Mutating a helical minibinder against a TetR/AcrR family regulator

The target is a TetR/AcrR family transcriptional regulator from Alteromonadales, possibly one domain of it, with the sequence: MRLNSGQGKMSREQNIVAVKKFNTEEVLDKAIHTFWQFGYHGTGMQQLLKETNLRAGSLYREFENKDALYLLALRQYAQRSIDNIDTIIKDSTNVLSGIQAIISALIEDSKNTDYCGCFLIKSQLELDSHNSDISAFISGEFAKIETNYARHLADVFSKELSLQYAKQLMMIIYGIRVSGYQKQNTEYVEKTVYQLLPWLGSTHDDNDNE

The starting design is a 78-residue minibinder with the sequence: MNYPEALEAIIRKYARKFRAARNVDEREDVMEAGVAAFDALEAEMDAAARTKGDYDLADRLEHERLRFMRELQRRLRQ

Predicted structure:
Amino acid sequence: MRLNSGQGKMSREQNIVAVKKFNTEEVLDKAIHTFWQFGYHGTGMQQLLKETNLRAGSLYREFENKDALYLLALRQYAQRSIDNIDTIIKDSTNVLSGIQAIISALIEDSKNTDYCGCFLIKSQLELDSHNSDISAFISGEFAKIETNYARHLADVFSKELSLQYAKQLMMIIYGIRVSGYQKQNTEYVEKTVYQLLPWLGSTHDDNDNE
Amino acid sequence: MNYPEALEAIIRKYARKFRAARNVDEREDVMEAGVAAFDALEAEMDAAARTKGDYDLADRLEHERLRFMRELQRRLRQ
Repeated sequence: MRLNSGQGKMSREQNIVAVKKFNTEEVLDKAIHTFWQFGYHGTGMQQLLKETNLRAGSLYREFENKDALYLLALRQYAQRSIDNIDTIIKDSTNVLSGIQAIISALIEDSKNTDYCGCFLIKSQLELDSHNSDISAFISGEFAKIETNYARHLADVFSKELSLQYAKQLMMIIYGIRVSGYQKQNTEYVEKTVYQLLPWLGSTHDDNDNE
Repeated sequence: MNYPEALEAIIRKYARKFRAARNVDEREDVMEAGVAAFDALEAEMDAAARTKGDYDLADRLEHERLRFMRELQRRLRQ
């Protein structure tokens, strides 16, 4: 809580009653970032206790164990991705310009020196041969994201094309997120995306010929 | 290092400390110290397993850790 003497953003009288137990959303957010940075095998329970600032009893009571917390972290990350996709598309002129904005944001993110990639992709690659239940769960979360793209695309294309285009889009997004470590020229990456997905357009929407 | 003996030693040590703890805060401290001990043993077994390929030790550690922590969790709820 930010407090400045005499400035009143949140008064001390209001805070007397507002002492609260931990915020599950904040704890889960810290767990997401810890697992995302260090991976499943690289993250011990002791580190999770430190990063979430929880006592052991609280963490085990609320989340049961590492695997359960990891699944919750993956699900929350996937849901935030869906929510972000929906918001960007809703705030865009149309579905295609919204997806173009998402692609640009993913490409720009790869320029960051602390680029961590996609939590779901990294988890799938780490765990596919080690824990089939978590790997299957991750595949299910990818299917939800793909279905969400198909739902939006159905506003513009037939049901059949929307399903096909969502699959194509997911393949391209996987490529963007994995190849982001290569630090390629972003304009070339963007041009390549639109060459591979002509239905999406380019930096201009040029559907005027067909 | 005899990892089955090390695992049994951790279980006995922290079960004893937990029984000796006088209040909830001391029990929480014991449980957290147990978490650290299990994490350290797991890290050492992972290194050894990769070198020797012994997955049975990792499976046993995971089984006993979950069993032990569930038992302590139940006692904290009482």

The site is largely helical. Target M45, L49 and Y60 offer hydrophobic surface, target R55 and R61 carry positive charge, and the target backbone is open to hydrogen bonding at M45 and Q46 and again at A56 and G57. The binder meets this surface with its second and third helices.

All structures and effects on binding described here are computed, not measured. Each mutant is made from the running best and compared with it, beginning with the starting design.

Mutant 1. E28W replaces a glutamate in binder helix 2 that rests against target R55 and hydrogen-bonds to the backbone of target A56 and G57. The mutation is predicted to impair binding. The model finds no reliable placement for this binder, so its contacts are unknown. A carboxylate can accept hydrogen bonds from backbone amides and a bulky indole cannot, which may cost the starting design an attachment it depends on.

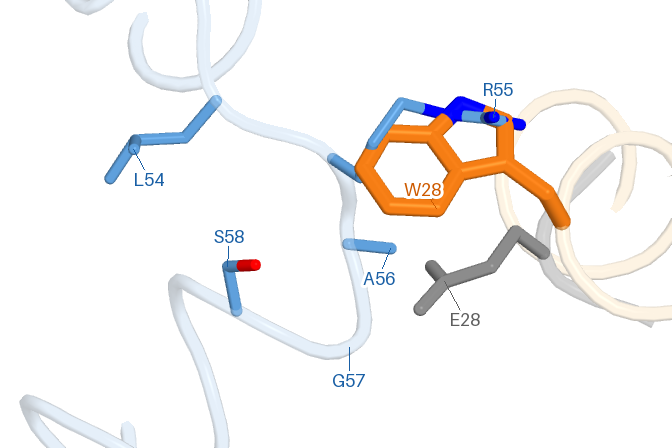
E28W is laid onto the earlier pose near target R55, A56 and G57, with the old side chain gray, the new one orange and target residues blue. Throughout, dashed lines are the polar contacts of just the one model drawn; the text counts only contacts that most of the models share.

Mutant 2. D25R/E28L/M69F/R70E alters both interface helices. In binder helix 2, D25 grazes target R55 and E28 bonds to the neighboring target backbone. In helix 3, M69 lies against target Y60 and R70 has no steady partner. The mutant ranks worse, and its pose is uncertain. Removing acids and adding an arginine near target R55 is a plausible cause, but the individual effects cannot be separated.

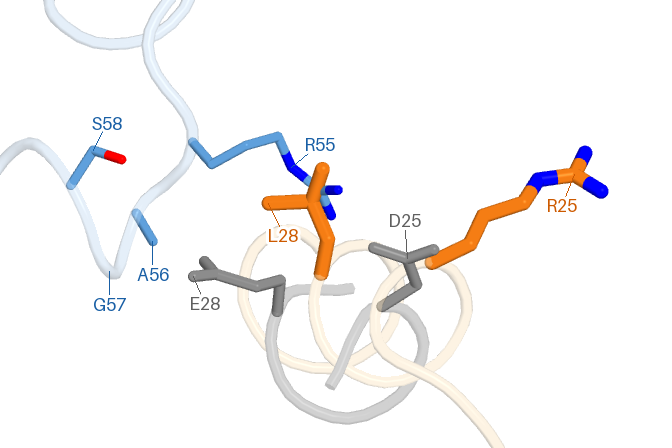
E28L and D25R are overlaid on the earlier pose beside target R55, A56 and G57.

Mutant 3. E32T changes a helix 2 glutamate that forms a salt bridge with target R55, touches target A56 and hydrogen-bonds to its backbone. Predicted binding is reduced, and no dependable complex emerges. Threonine is uncharged and probably too short to serve both partners, and its branched side chain is less suited to a helix.

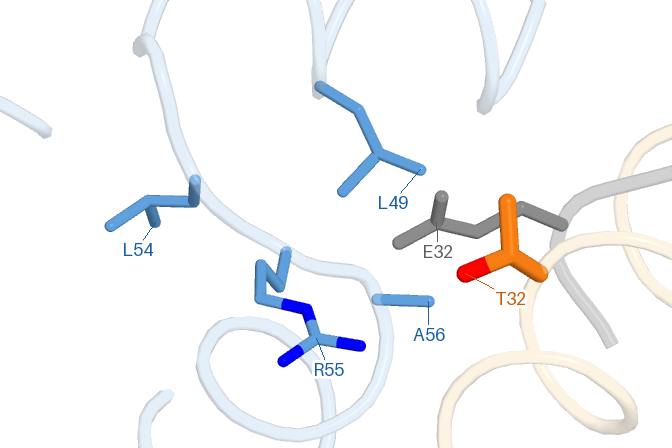
E32T is shown with target L49, L54, R55 and A56.

Mutant 4. D39L lies farther along binder helix 2, where the aspartate sits against target G44 and M45 and hydrogen-bonds to the backbone of target M45 and Q46. By the model, this mutant is less likely to bind. Its position is unresolved, but leucine would presumably cover polar backbone groups without satisfying them.

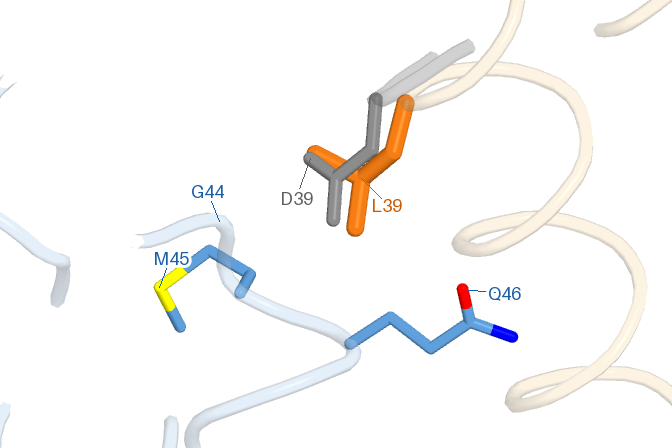
D39L is placed on the earlier pose next to target G44, M45 and Q46.

Mutant 5. D25S removes a helix 2 acid that only brushes target R55. The mutant is predicted to bind worse and has no settled pose. So faint a contact does not explain the result, although longer-range attraction to the arginine may contribute.

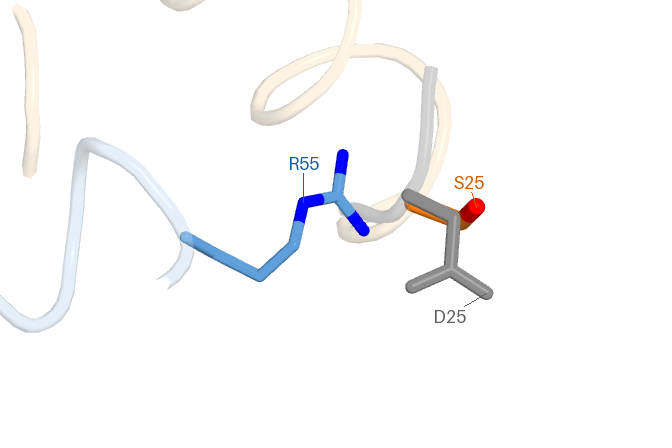
D25S is shown beside target R55.

Mutant 6. E28R/M31R/R65Y/R77K replaces binder E28 and M31, which both meet target A56 and G57, along with binder R65, which skims target M45, and binder R77, a loop residue near the like charge of target R61. The combination ranks worse, with no trustworthy geometry. The new arginines may be repelled by target R55, while lysine at binder position 77 retains the positive charge there.

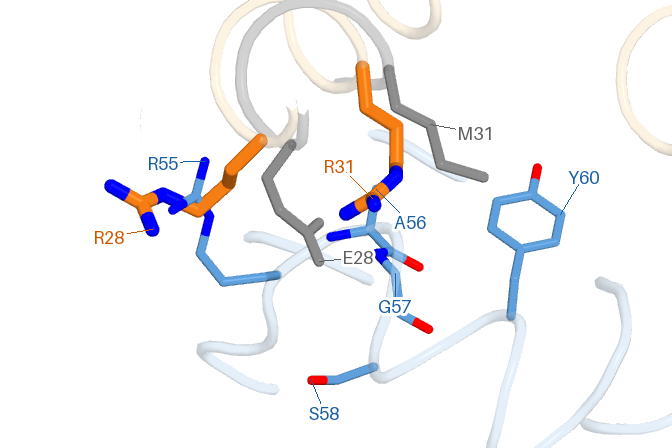
E28R and M31R are laid onto the earlier pose near target R55, A56, G57 and Y60.

Mutant 7. D29A/E32K/V35G/Q73E changes binder D29 and E32, both paired with target R55. It also changes binder V35, nestled among target M45, Q46 and L49, and binder Q73, which touches target Y60 and R61. Together these mutations are predicted to impair binding, and the binder cannot be placed reliably. Lost salt bridges, a reversed charge and a flexible glycine in place of a hydrophobic side chain could each be responsible.

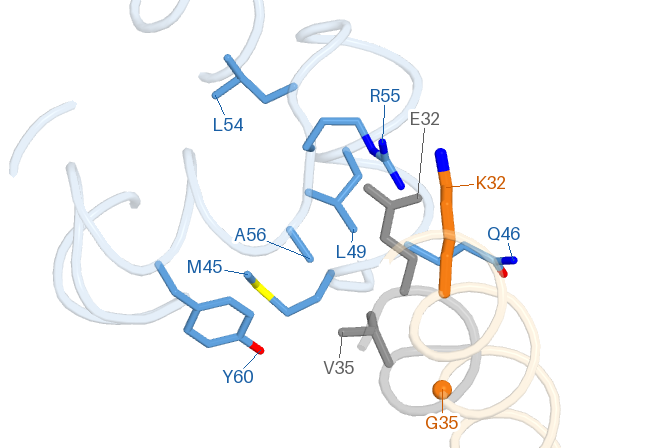
V35G and E32K are overlaid on the earlier pose with target M45, Q46, L49 and R55.

Mutant 8. V35E/A36M/D39L/R65F centers on the region facing target M45 and Q46. Binder V35 packs there and D39 bonds to the target backbone, while binder A36 and R65 make glancing contact. Predicted binding is reduced, and the new contacts cannot be read. D39L is already unfavorable alone, and a charge beside hydrophobic target M45 and L49 may add to the cost.

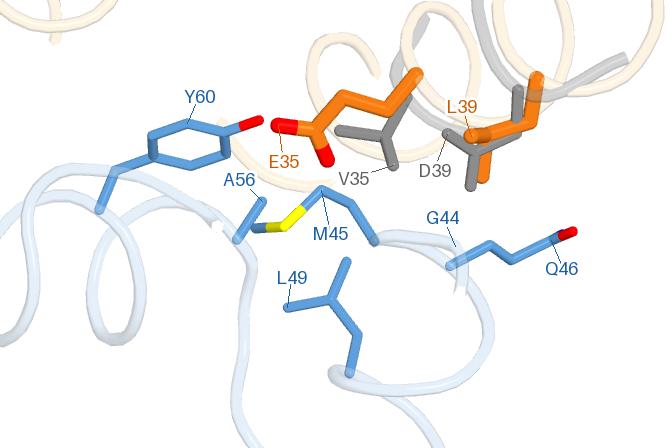
V35E and D39L are placed on the earlier pose beside target G44, M45, Q46 and L49.

Mutant 9. Q73R replaces the helix 3 glutamine that lies against target Y60 and R61. The mutant is less likely to bind, by the model. No clear pose is available, but repulsion between the new arginine and target R61 is a reasonable inference.

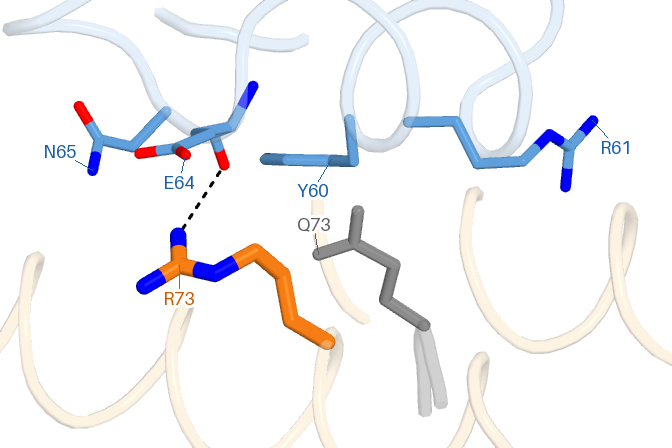
Q73R is shown with target Y60, R61, E64 and N65.

Mutant 10. E28Q puts an amide in place of the binder carboxylate that bonds to the backbone of target A56 and G57. It ranks worse, leaving the binder's placement in doubt. Glutamine is nearly the same size as glutamate, which suggests that the starting design relies on the negative charge here, close to target R55.

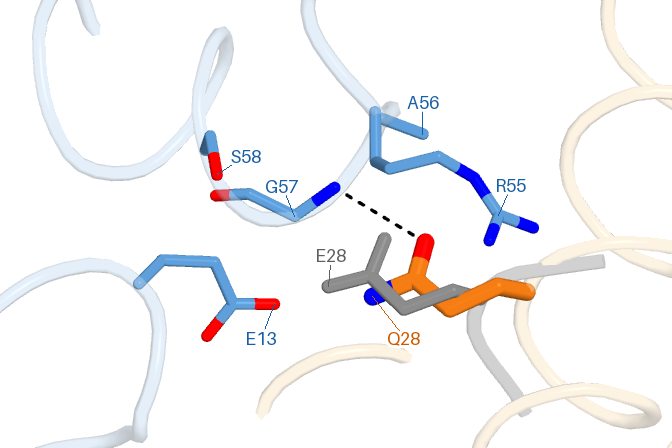
E28Q is shown near target R55, A56, G57 and S58.

Mutant 11. L66S changes a helix 3 leucine that rests on target N65. The mutation is predicted to improve binding greatly, and this mutant becomes the running best. The serine still touches target N65 and now hydrogen-bonds to it. Elsewhere, binder E42 gains a salt bridge with target K66, and binder D46 meets and hydrogen-bonds to target H41. A small hydroxyl side chain probably suits this polar target loop better than leucine does, and may let the helices settle into a broader interface.

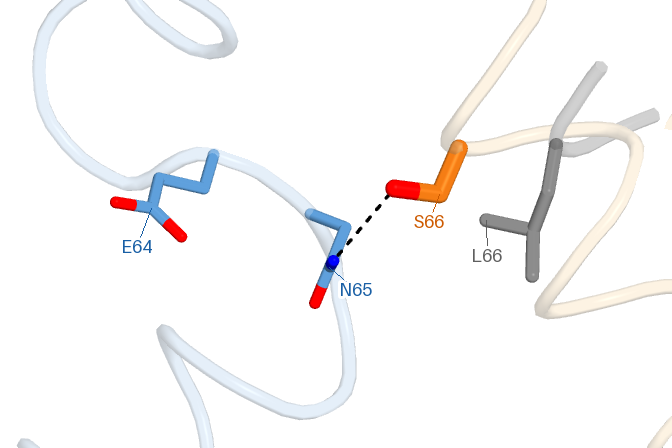
L66S is shown beside target E64 and N65.

Mutant 12. N23D/V35I/A36K/Y55K is added to the design carrying L66S. In that design, binder N23 lies in a loop with no steady target contact, V35 meets target M45, Q46 and L49, A36 touches target Q46, and Y55 touches target H130. Predicted binding is essentially unchanged, and the mutations are not kept. The isoleucine also reaches target Y60, and each lysine retains its predecessor's partner. These positions appear to allow some variation, though opposing effects could cancel.

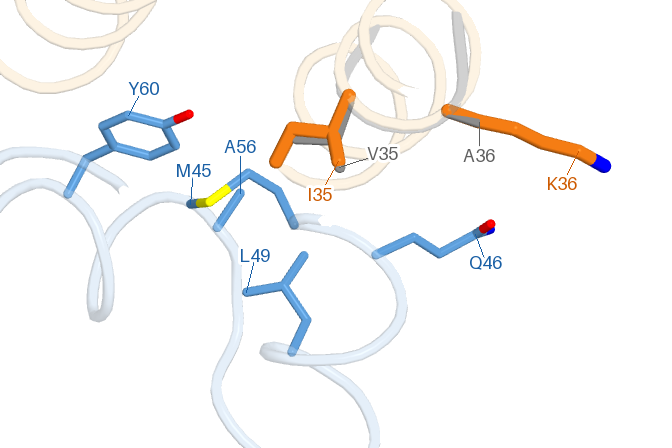
V35I and A36K are shown with target M45, Q46, L49 and Y60, with the old binder laid onto the new pose.

Mutant 13. D46Y/D59R/R65F/R77Y replaces binder D46, which hydrogen-bonds to target H41 from helix 2, and binder D59, which grazes target N131 from helix 3. Binder R65 lightly touches target M45, Y60 and K66, and binder R77 sits near target R61. The mutant is predicted to bind better and becomes the running best, with all its mutations carried forward. Binder R59 forms salt bridges with target D67 and D133 and lies against target I134. Binder Y46 touches target H41 without the hydrogen bond, F65 only brushes target Y60, and Y77 has no steady partner. Binder V35 and Y55 gain contact with target Y60 and H41, respectively, binder D39 shifts its packing from target M45 to Q46, and binder E62 loses both a backbone hydrogen bond and a like-charge approach to target D67. Better charge matching is the likely benefit, but no single mutation can be credited.

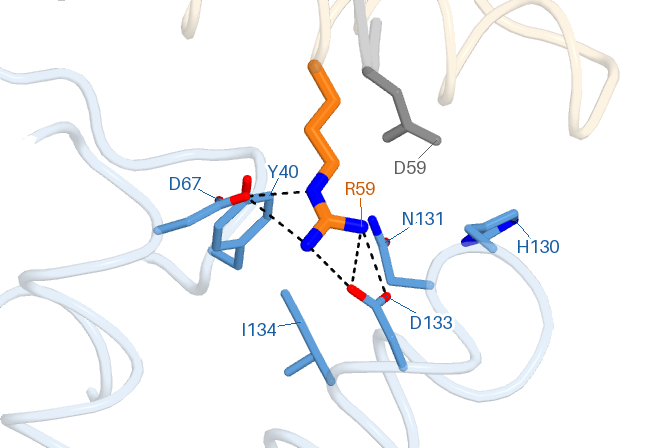
D59R is shown among target D67, N131, D133 and I134.

Mutant 14. E28S shortens the binder glutamate that still touches target R55 and bonds to the backbone of target A56 and G57. The mutant ranks about the same, so the running best stands. Serine loses those hydrogen bonds and only skims target R55, and a salt bridge between binder D25 and that arginine also disappears. Given the results for E28W and E28Q, the broader interface may now depend less on this position, although serine itself is untested in the starting design.

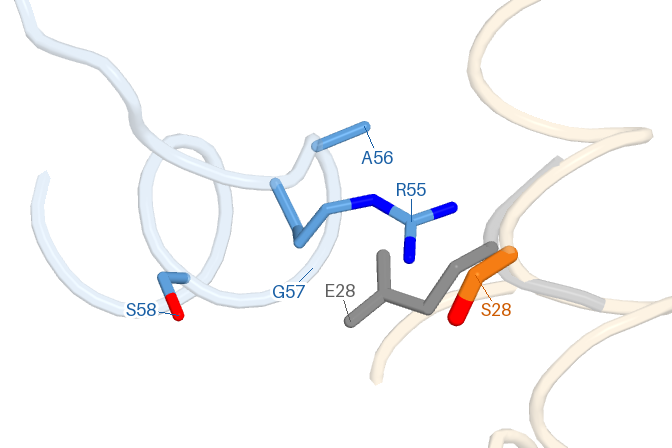
E28S is shown with target R55, A56, G57 and S58.

Mutant 15. M69R replaces the helix 3 methionine lying against target Y60. Predicted binding is sharply reduced. The arginine loses that contact and only grazes target M45, and the whole binder shifts. New contacts appear, including binder M31 with target Y60, but binder V35 leaves target L49, E32 no longer rests on target A56, and D25 loses its salt bridge with target R55. A nonpolar side chain against the aromatic ring probably helps hold the binder in register.

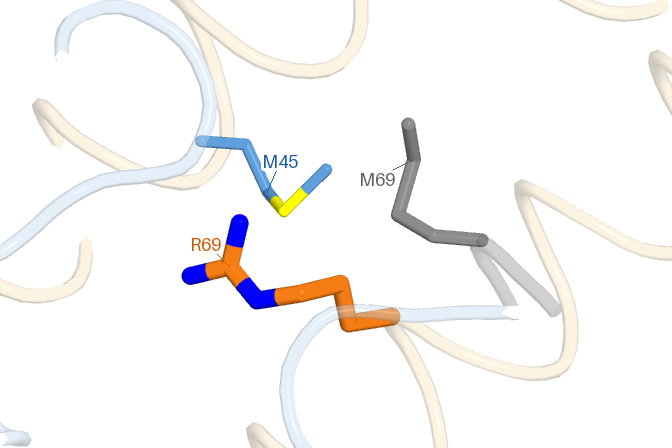
M69R is shown near target M45, with the old binder laid onto the new pose.

Mutant 16. E62W/H63Y/Q73L/L76S runs along binder helix 3. E62 touches target K66 and bonds to its backbone, while H63 touches target N65 and hydrogen-bonds to target D67. Q73 meets target G57 and R61, and L76 brushes target G57. This mutant ranks far worse. Binder W62 spreads over target N65, K66 and D67 without the backbone bond, Y63 still bonds to target D67, L73 adds contact with target Y60, and S76 has no steady partner. In helix 2, binder M31 gains target G57, but V35 loses target L49, and A36 and D39 lose their packing against target Q46. The larger aromatic residues may disturb the seating of helix 2, though no mutation is isolated.

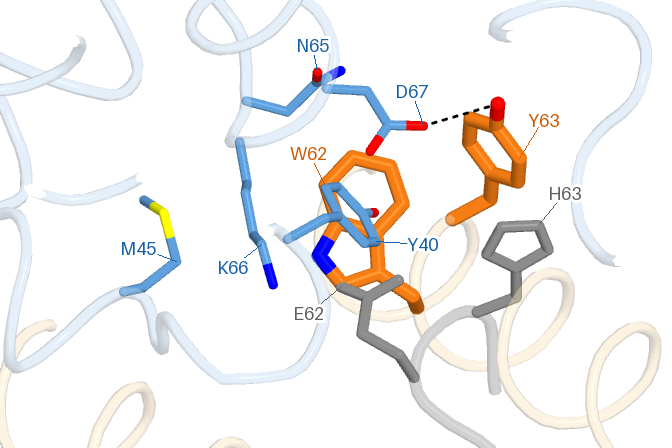
E62W and H63Y are shown beside target N65, K66 and D67.

Mutant 17. A36H enlarges a helix 2 alanine that touches target Q46. By the model, the mutant is about as likely to bind as the running best, and it is not kept. Histidine preserves the contact and adds a hydrogen bond to target Q46. That bond may gain little because both groups could otherwise bond to water.

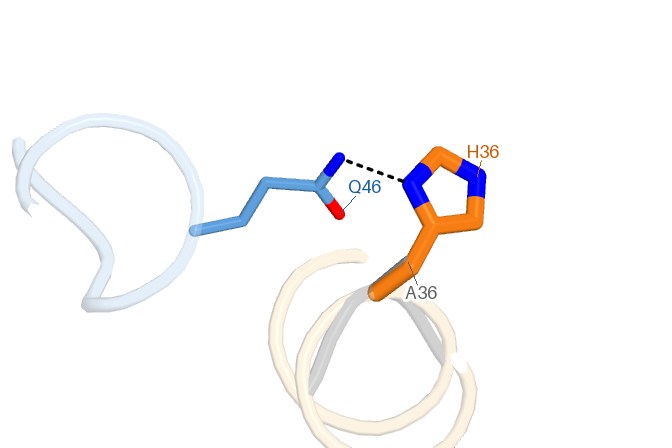
A36H is shown next to target Q46.

Mutant 18. E28D removes a methylene group from the binder acid that meets target R55 and the backbone of target A56 and G57. Predicted binding is roughly unchanged, and glutamate stays. Aspartate makes the same contacts, while binder M31 gains target G57 and binder Q73 gains target Y60. Either acid can apparently reach this stretch of backbone.

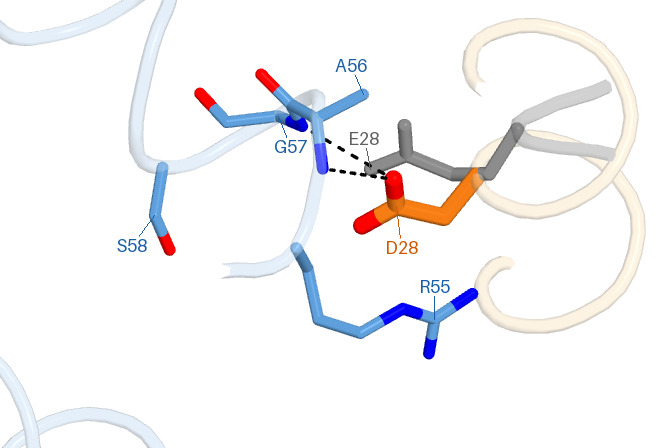
E28D is shown with target R55, A56, G57 and S58.

The best design overall is mutant 13, which carries D46Y/D59R/R65F/L66S/R77Y. It is predicted to bind far better than the starting design, and its interface is modelled with confidence. Its sequence is: MNYPEALEAIIRKYARKFRAARNVDEREDVMEAGVAAFDALEAEMYAAARTKGDYDLARRLEHEFSRFMRELQRRLYQ

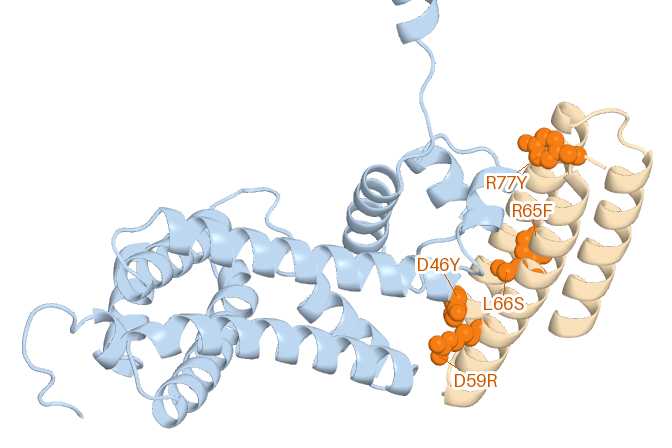
The whole final complex shows the target in pale blue and the binder in pale orange, with side chains that differ from the start as orange spheres.

On binder helix 2, the predictions favor acidic side chains. D25, D29 and E32 pair with target R55, E42 pairs with target K66, and E28, E32 and D39 hydrogen-bond to the target backbone. Single mutations support the value of binder D25, E28, E32 and D39 in the starting design, although position 28 accepts serine or aspartate in the final one. Hydrophobic side chains are favored at binder position 35, facing target M45 and L49, and at position 69, facing target Y60. Binder position 36 appears permissive.

On binder helix 3, the clearest preference is for a small polar residue, serine, at position 66 opposite target N65. The predictions also favor arginine at binder position 59, facing target D67 and D133, and retention of polar E62 and H63, though this evidence comes from combined mutations. They argue against positive charge at binder positions 69 and 73 and against a hydrophobic residue at position 39. Less directly, they also disfavor basic residues around target R55 and large aromatic residues crowded against target N65, K66 and D67.